Researcher: The chemical problem here is a greasy groove with a polar, charged rim. A small helical binder has to bury oily side chains in the groove and still satisfy the charges and exposed backbone around it. The target is a DUF3211 domain-containing protein from Stygiolobus, and the binder is a 68-residue minibinder.
Target sequence: MWVNERLSFSPLLYRMLTKPEFFIPLTWHFHVFEKKSDNEYIVFLYPYETTENVKVGEQLQKYILTISSSSEGLKYIVEEQKGKVRYNFIISAISTGRNLNIMVGVEKKGIFSSVPVEPKHILEHISNNLKYLKVD
Starting binder sequence: SAMDEILDIIIEMNSEEKRLVFRFAADGELPKTDSPKVKKIIEILEENPELKEKVASILLLFVRNEGQ

Predicted complex (target, then binder):
Amino acid sequence: MWVNERLSFSPLLYRMLTKPEFFIPLTWHFHVFEKKSDNEYIVFLYPYETTENVKVGEQLQKYILTISSSSEGLKYIVEEQKGKVRYNFIISAISTGRNLNIMVGVEKKGIFSSVPVEPKHILEHISNNLKYLKVD
Amino acid sequence: SAMDEILDIIIEMNSEEKRLVFRFAADGELPKTDSPKVKKIIEILEENPELKEKVASILLLFVRNEGQ
């Protein structure tokens, strides 16, 4: 399942979106835990929509973030440690140079796997957080 | 550029450092700190005061997400 949003292009915004330390907090649900290398991070997934009853350690789902560049733009692959769930984030500059596109998708393996957080909710958090940035 | 240098420093700052720079950028509150990172960003913002609003908006992402 894929959702996307188009934004006005800004060099500063694009630079921020292409760094996990700035991009991942925009999602609200994912948190950078550790940078392993320029292209690999450990992140945690918080699967709830509120902070009520949050305890450290109750967010036990570890994901591995890897960065991939392609003709489509920059891609973050955020895969659950056991490989059951994979999130994909694609950041691209659209051909006219006037727009950025953010795509969010999820894939699951097997019929017993569930999606912890729907891409629609992640994109809504990204969109809400971007409203506060002064990047032009 | 000055903005690129600021972004590179922000990536390495802890939560307290981010809060201190936010208060300076947003409210002009000079921090009490020994942090070289905070001092360096404040130096850059004093030389480039037009960047304060942008830096405050960026740091707000981290400051308001307390408890995550």

Modeller: Every structure and every ranking we discuss is computed, not measured, so real binding could turn out differently. In the starting model, two binder helices do the work. On helix 1, L7, I10 and I11 cover the target's F22, while D4 forms a salt bridge with the target's R15. On helix 4, L61 and F62 fill the groove around the target's P25, L26 and L133, and E53, K54 and S57 line up along its K134.

Researcher: Start at the end of helix 4, with R to T at position 64 and N to D at position 65. Relative to the running best, which is still the start, is this candidate a tighter or a looser binder?

Modeller: Looser, by a plain margin in the predictions, so it is dropped and the start remains the running best. R64 hydrogen-bonds to the target's N129, and T64 reaches nothing steadily. D65 does settle against the target's P25, where N65 only grazes it. The shorter T64 probably costs that polar contact, though the two mutations can't be separated.

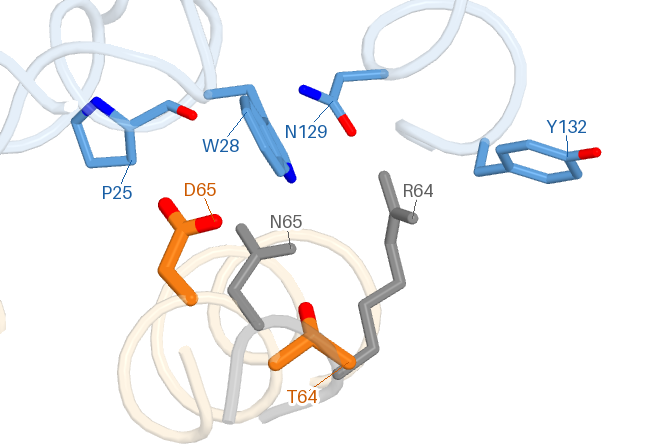
Close-up of R64T and N65D near the target's P25, W28, N129 and Y132, with old side chains gray, new ones orange and target residues blue. Throughout, dashed lines are the polar contacts of just the one model drawn; a bond that most other predictions lack is treated as absent in the text.

Researcher: Next, I to M at position 11 on helix 1, together with R to V at position 64. Does the pair reduce the predicted affinity for the target?

Modeller: Yes, it reduces it by a large margin. I11 lies against the target's K19, E21 and F22, and R64 holds N129. The model can't place this variant reliably, so there are no new contacts to read. V64 can't replace a polar contact, which may contribute, but the share of each mutation is unknown.

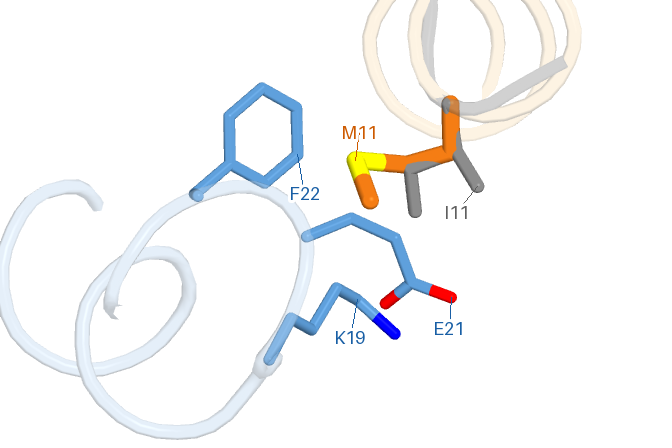
Close-up of I11M, laid onto the earlier design's pose, beside the target's K19, E21 and F22.

Researcher: Now L to F at position 61, in the middle of the groove, with N to Q at position 65. Is predicted binding worse or better?

Modeller: Much worse. F61 keeps L61's contacts with the target's L26, N129 and L133 and adds P25, and Q65 gains a side-chain hydrogen bond to P25's backbone. Yet K54 loses its hold on K134 and D136, and S57 loses L133. Perhaps the bulkier ring disturbs the rest of the helix; Q65 could share the blame.

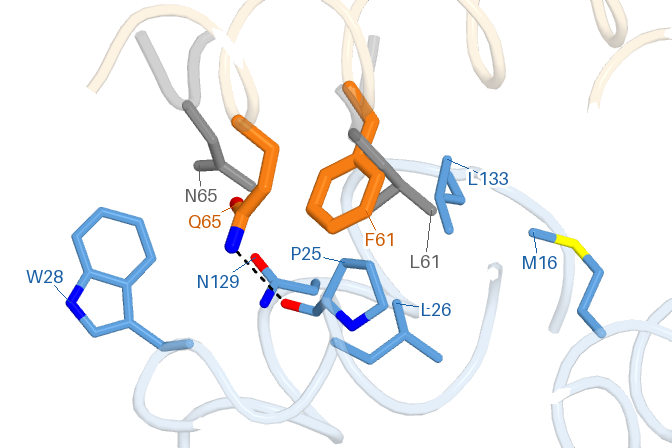
Close-up of L61F and N65Q among the target's M16, P25, L26, W28, N129 and L133.

Researcher: Back on helix 1, L to T at position 7. My colleague thinks this candidate binds more poorly than the running best. Do the predictions agree?

Modeller: They do, and the predicted loss is large. L7 sits on the target's L12 and F22, both oily. T7 is smaller and partly polar, so it likely makes a poorer partner for them. The variant's pose is too uncertain to show where T7 ends up.

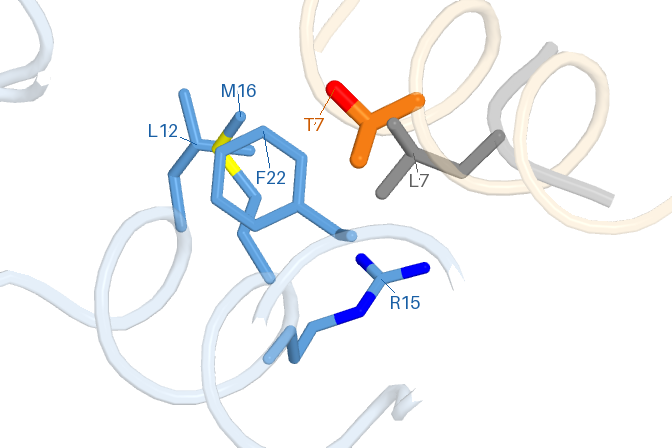
Close-up of L7T beside the target's L12, R15, M16 and F22.

Researcher: One position along is D8, which has no steady contact with the target. How does D to A at position 8 alter the predicted recognition?

Modeller: Recognition worsens severely in the predictions. The contacts don't explain it: D8 touches nothing steadily to begin with, and the model gives no trustworthy placement for A8. The mutation removes a negative charge, but what that charge does here remains open.

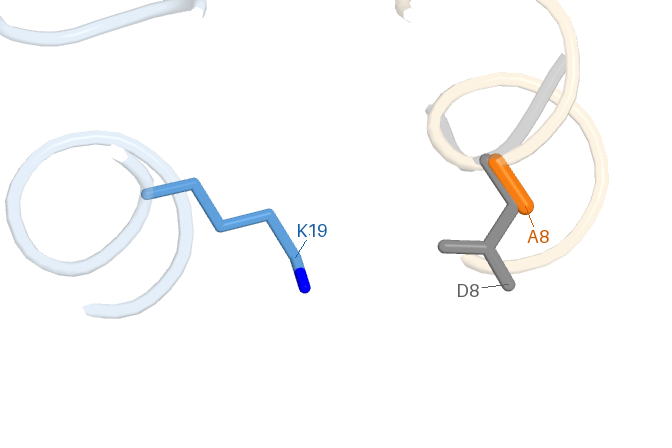
Close-up of D8A, laid onto the earlier design's pose, with the target's K19.

Researcher: On helix 4, take E to N at position 53 with R to K at position 64. Is this candidate predicted to be tighter or looser than the running best?

Modeller: Looser, plainly so. E53 forms a salt bridge with the target's K134, and N53 makes no steady contact. K64 comes only loosely near N129 and Y132, without R64's hydrogen bond. Losing the negative charge opposite a lysine is a likely factor, but the mutations arrive together. K54 also lets go of K134 and D136.

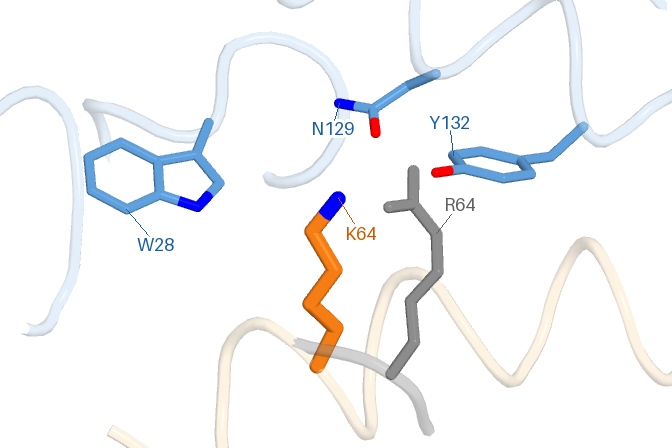
Close-up of R64K near the target's W28, N129 and Y132.

Researcher: Then L to Y at position 7 with E to M at position 53. Does this pair reduce the predicted affinity?

Modeller: Yes, heavily. The starting contacts are L7 on L12 and F22, and E53 on K134. Y7 is larger and carries a hydroxyl, and M53 has no charge to offer the lysine, so either could hurt. With no dependable pose, the model can't say which matters more.

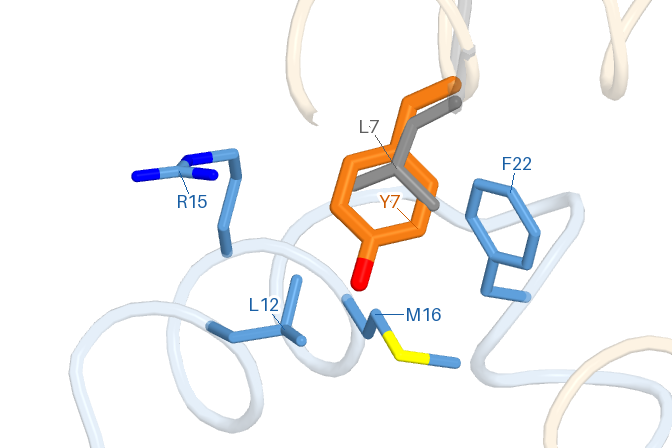
Close-up of L7Y, laid onto the earlier design's pose, beside the target's L12, R15, M16 and F22.

Researcher: Let's leave the interface: V to A at position 21 on helix 2, with K to R at position 40 on helix 3. Is predicted binding better or worse?

Modeller: Better, by a plain margin, so both mutations are carried forward in a new running best. Neither position touches the target steadily before or after. The contacts therefore don't explain the gain, and nothing here divides it between A21 and R40.

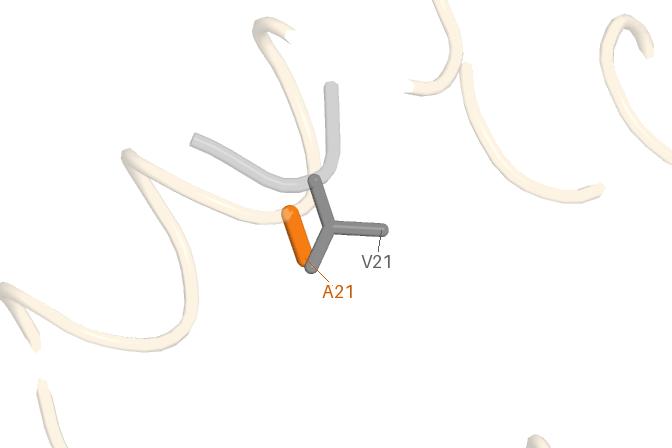
Close-up of V21A, with no target residue near enough to be drawn.

Researcher: On that background, E to W at position 53. My colleague expects poorer binding than the running best. Is that what the predictions say?

Modeller: Yes, your colleague's view matches them, and the predicted drop is large. W53 still lies against the target's K134, but S57 loses its packing there. The new side chain is bulky and uncharged, so it probably crowds its neighbours while giving up the attraction between E53 and the lysine.

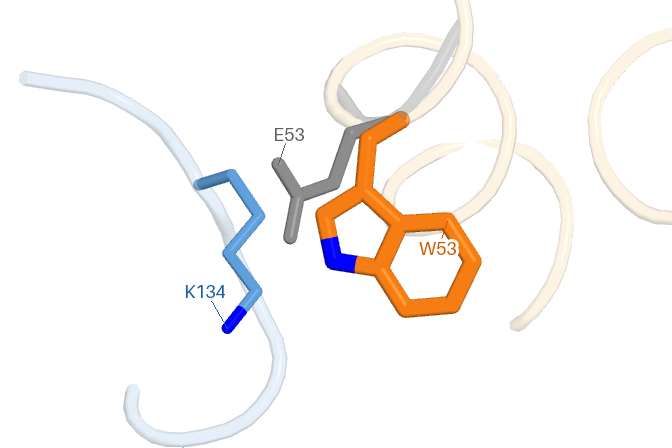
Close-up of E53W against the target's K134.

Researcher: Its neighbours next: K to Y at position 54 and S to K at position 57. How does the pair alter predicted recognition?

Modeller: Recognition worsens sharply in the predictions, even though new contacts appear. Y54 moves from K134 to V135, and K57 hydrogen-bonds to the backbone of Y132 instead of K134. N65 and Q68 both gain H31, but M3 loses L12 and E53 loses K134. K57 puts a positive charge in a spot beside the target's lysine, a plausible penalty, though Y54 may matter too.

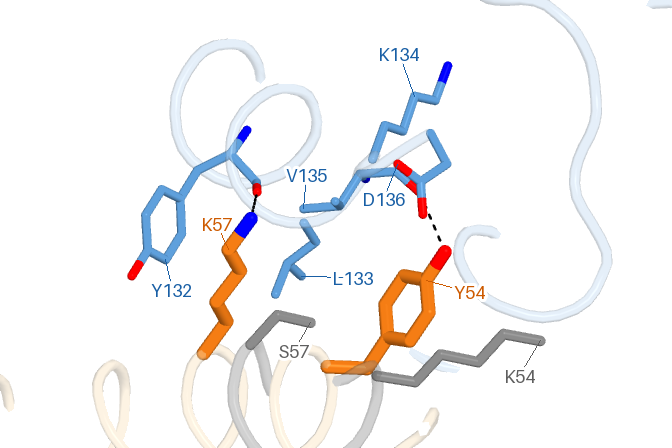
Close-up of K54Y and S57K near the target's Y132, L133, K134, V135 and D136.

Researcher: On helix 1, D to S at position 8 and I to L at position 11. Tighter or looser than the running best, as predicted?

Modeller: Looser, by a wide margin. D8 has no steady contact to lose, while I11 covers K19, E21 and F22. L11 is just as oily as I11, so lost greasiness is not an obvious cause. The pose is unreliable, and the contacts leave the result unexplained.

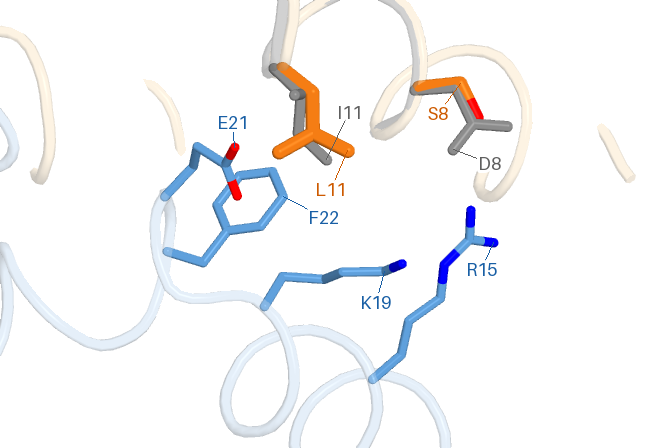
Close-up of D8S and I11L, laid onto the earlier design's pose, near the target's R15, K19, E21 and F22.

Researcher: What about E to D at position 53? Does it reduce the predicted affinity?

Modeller: No, it leaves it about the same, and the running best stays as it is. D53 is shorter and only brushes the target's K134, where E53 lies firmly against it. It keeps the negative charge, which may be why the loss of contact costs so little.

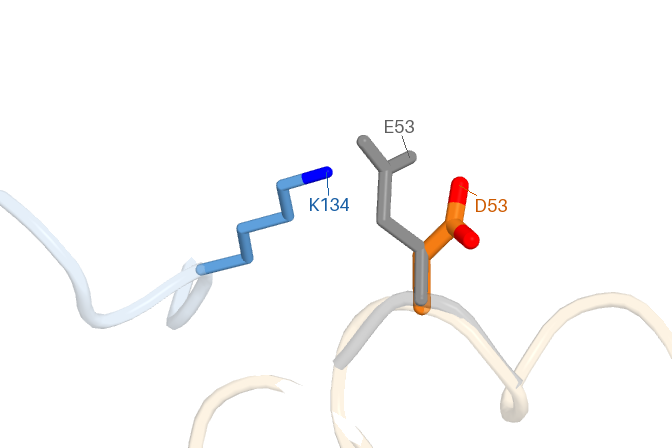
Close-up of E53D near the target's K134.

Researcher: Further down helix 4, F to L at position 62. Is predicted binding worse or better?

Modeller: Better, plainly, so L62 joins A21 and R40 in the running best. L62 covers the same target residues as F62, namely F22 and P25. Around it, I58 reaches V135, and N65 packs on P25 and gains a side-chain hydrogen bond to F30's backbone. A smaller oily side chain perhaps lets the helix sit more comfortably.

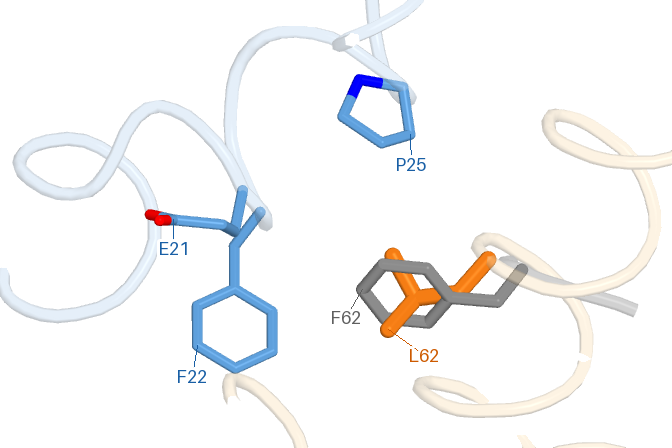
Close-up of F62L beside the target's E21, F22 and P25.

Researcher: Right next to it, V to I at position 63. Does this candidate bind more poorly than the running best, as my colleague suspects?

Modeller: No, predicted binding is comparable, and V63 is kept. Neither V63 nor I63 has a steady contact with the target, so one extra carbon there probably has little to act on.

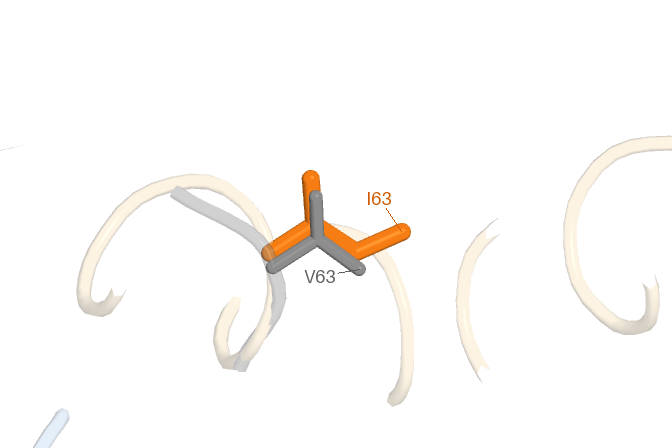
Close-up of V63I, with no target residue near enough to be drawn.

Researcher: Now the salt bridge on helix 1: D to A at position 4. How does that alter predicted recognition?

Modeller: It worsens recognition greatly in the predictions. D4 pairs with the target's R15, whereas A4 only skims L12 and R15. On helix 4, K54 gains a hydrogen bond to K134's backbone, but S57 loses its own and E53 comes away from K134. Removing the charge that answers R15 is the likeliest reason.

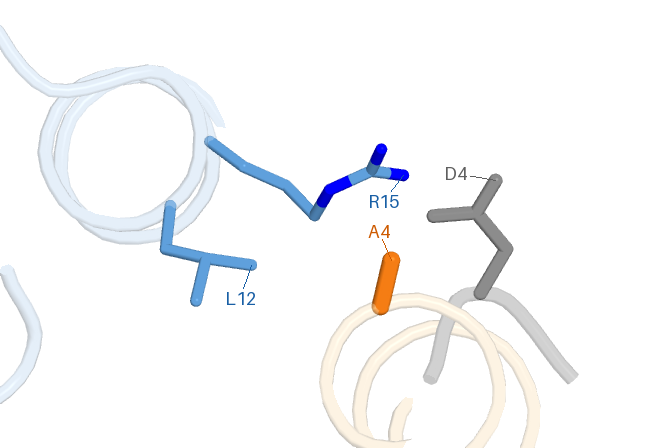
Close-up of D4A beside the target's L12 and R15.

Researcher: In the groove again, L to E at position 61. Tighter or looser, by prediction?

Modeller: Looser, and by a lot. L61 is surrounded by the target's P25, L26, N129 and L133. E61 would bring a negative charge into a largely oily pocket, which likely carries a heavy cost. Its actual placement is too uncertain to describe.

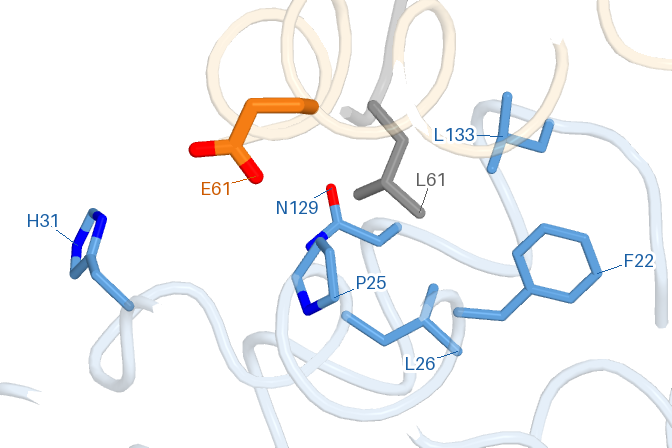
Close-up of L61E among the target's F22, P25, L26, H31, N129 and L133.

Researcher: Next, I to K at position 10 with L to A at position 62. Does the pair reduce the predicted affinity?

Modeller: Yes, by a large margin. I10 covers the target's F22, and L62 covers F22 and P25. K10 introduces a charge and A62 removes bulk, so both probably weaken the greasy contact. They can't be ranked against each other, and the model finds no pose worth reading.

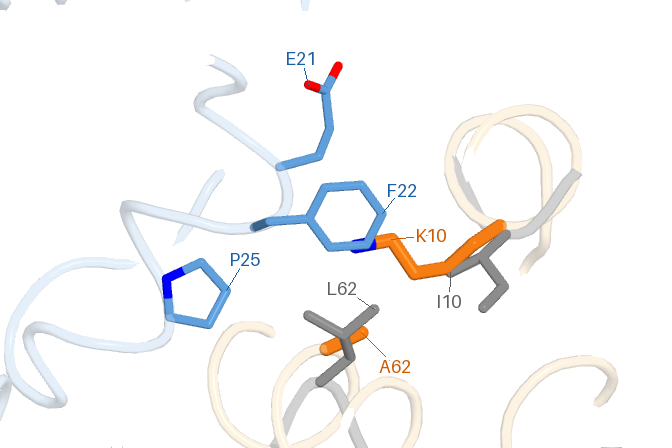
Close-up of I10K and L62A, laid onto the earlier design's pose, near the target's E21, F22 and P25.

Researcher: And D to E at position 4 with S to W at position 57? Is predicted binding better or worse?

Modeller: Far worse. E4 keeps the charge but finds no steady contact, so R15 loses its partner. W57 shifts to Y132, L133 and N129's backbone, leaving K134, and both E53 and K54 lose K134 as well. W57's bulk may be pushing the helix out of register, but E4 could be equally responsible.

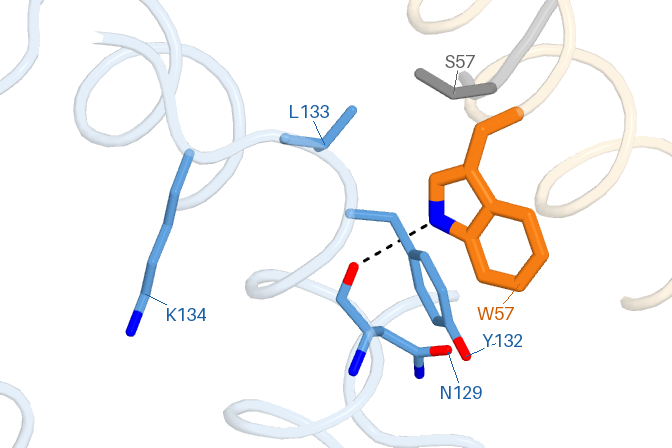
Close-up of S57W near the target's N129, Y132, L133 and K134.

Researcher: So which design stands as the overall best?

Modeller: The one carrying V21A, K40R and F62L, predicted to bind far better than the start.
Final binder sequence: SAMDEILDIIIEMNSEEKRLAFRFAADGELPKTDSPKVKRIIEILEENPELKEKVASILLLLVRNEGQ

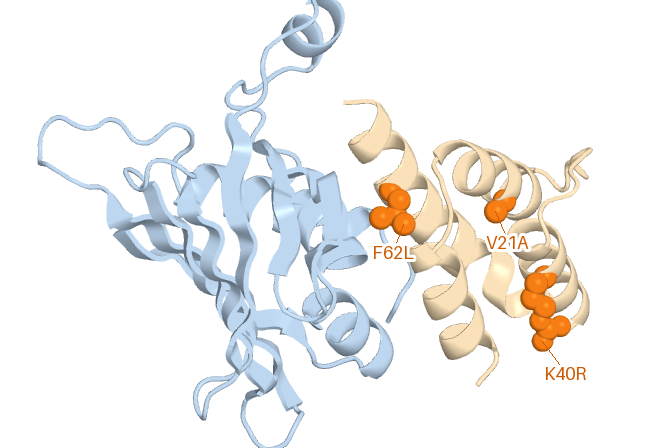
The whole final complex, with the target pale blue, the binder pale orange and the side chains that differ from the start shown as orange spheres.

Researcher: What does this target want from a binder, then?

Modeller: The predictions favor oily side chains facing the groove. Position 7 wants leucine over threonine, and position 61 wants leucine, certainly not glutamate. Position 62 does better with leucine than phenylalanine. Isoleucine is the safe choice at 10 and 11, though the alternatives there were only seen alongside other mutations.

Around the rim, charge matters. Aspartate at 4 answers the target's R15, and alanine there is costly. Position 53 tolerates either acid opposite K134, but not tryptophan. A small serine at 57 suits the contact with K134's backbone; lysine and tryptophan both appear in poor candidates, each with a partner mutation. Keeping K54 and N65 is likewise sensible but not proven in isolation, and R64 is no clearer.

Researcher: And away from the contacts?

Modeller: Keep D8, even though its role is unexplained. V63 has some freedom, at least towards isoleucine. A21 and R40 are worth keeping as a pair. Above all, avoid putting charge into the groove or bulk along the K134 edge, and don't judge a mutation by new contacts alone: several candidates gain some and are still predicted to bind worse.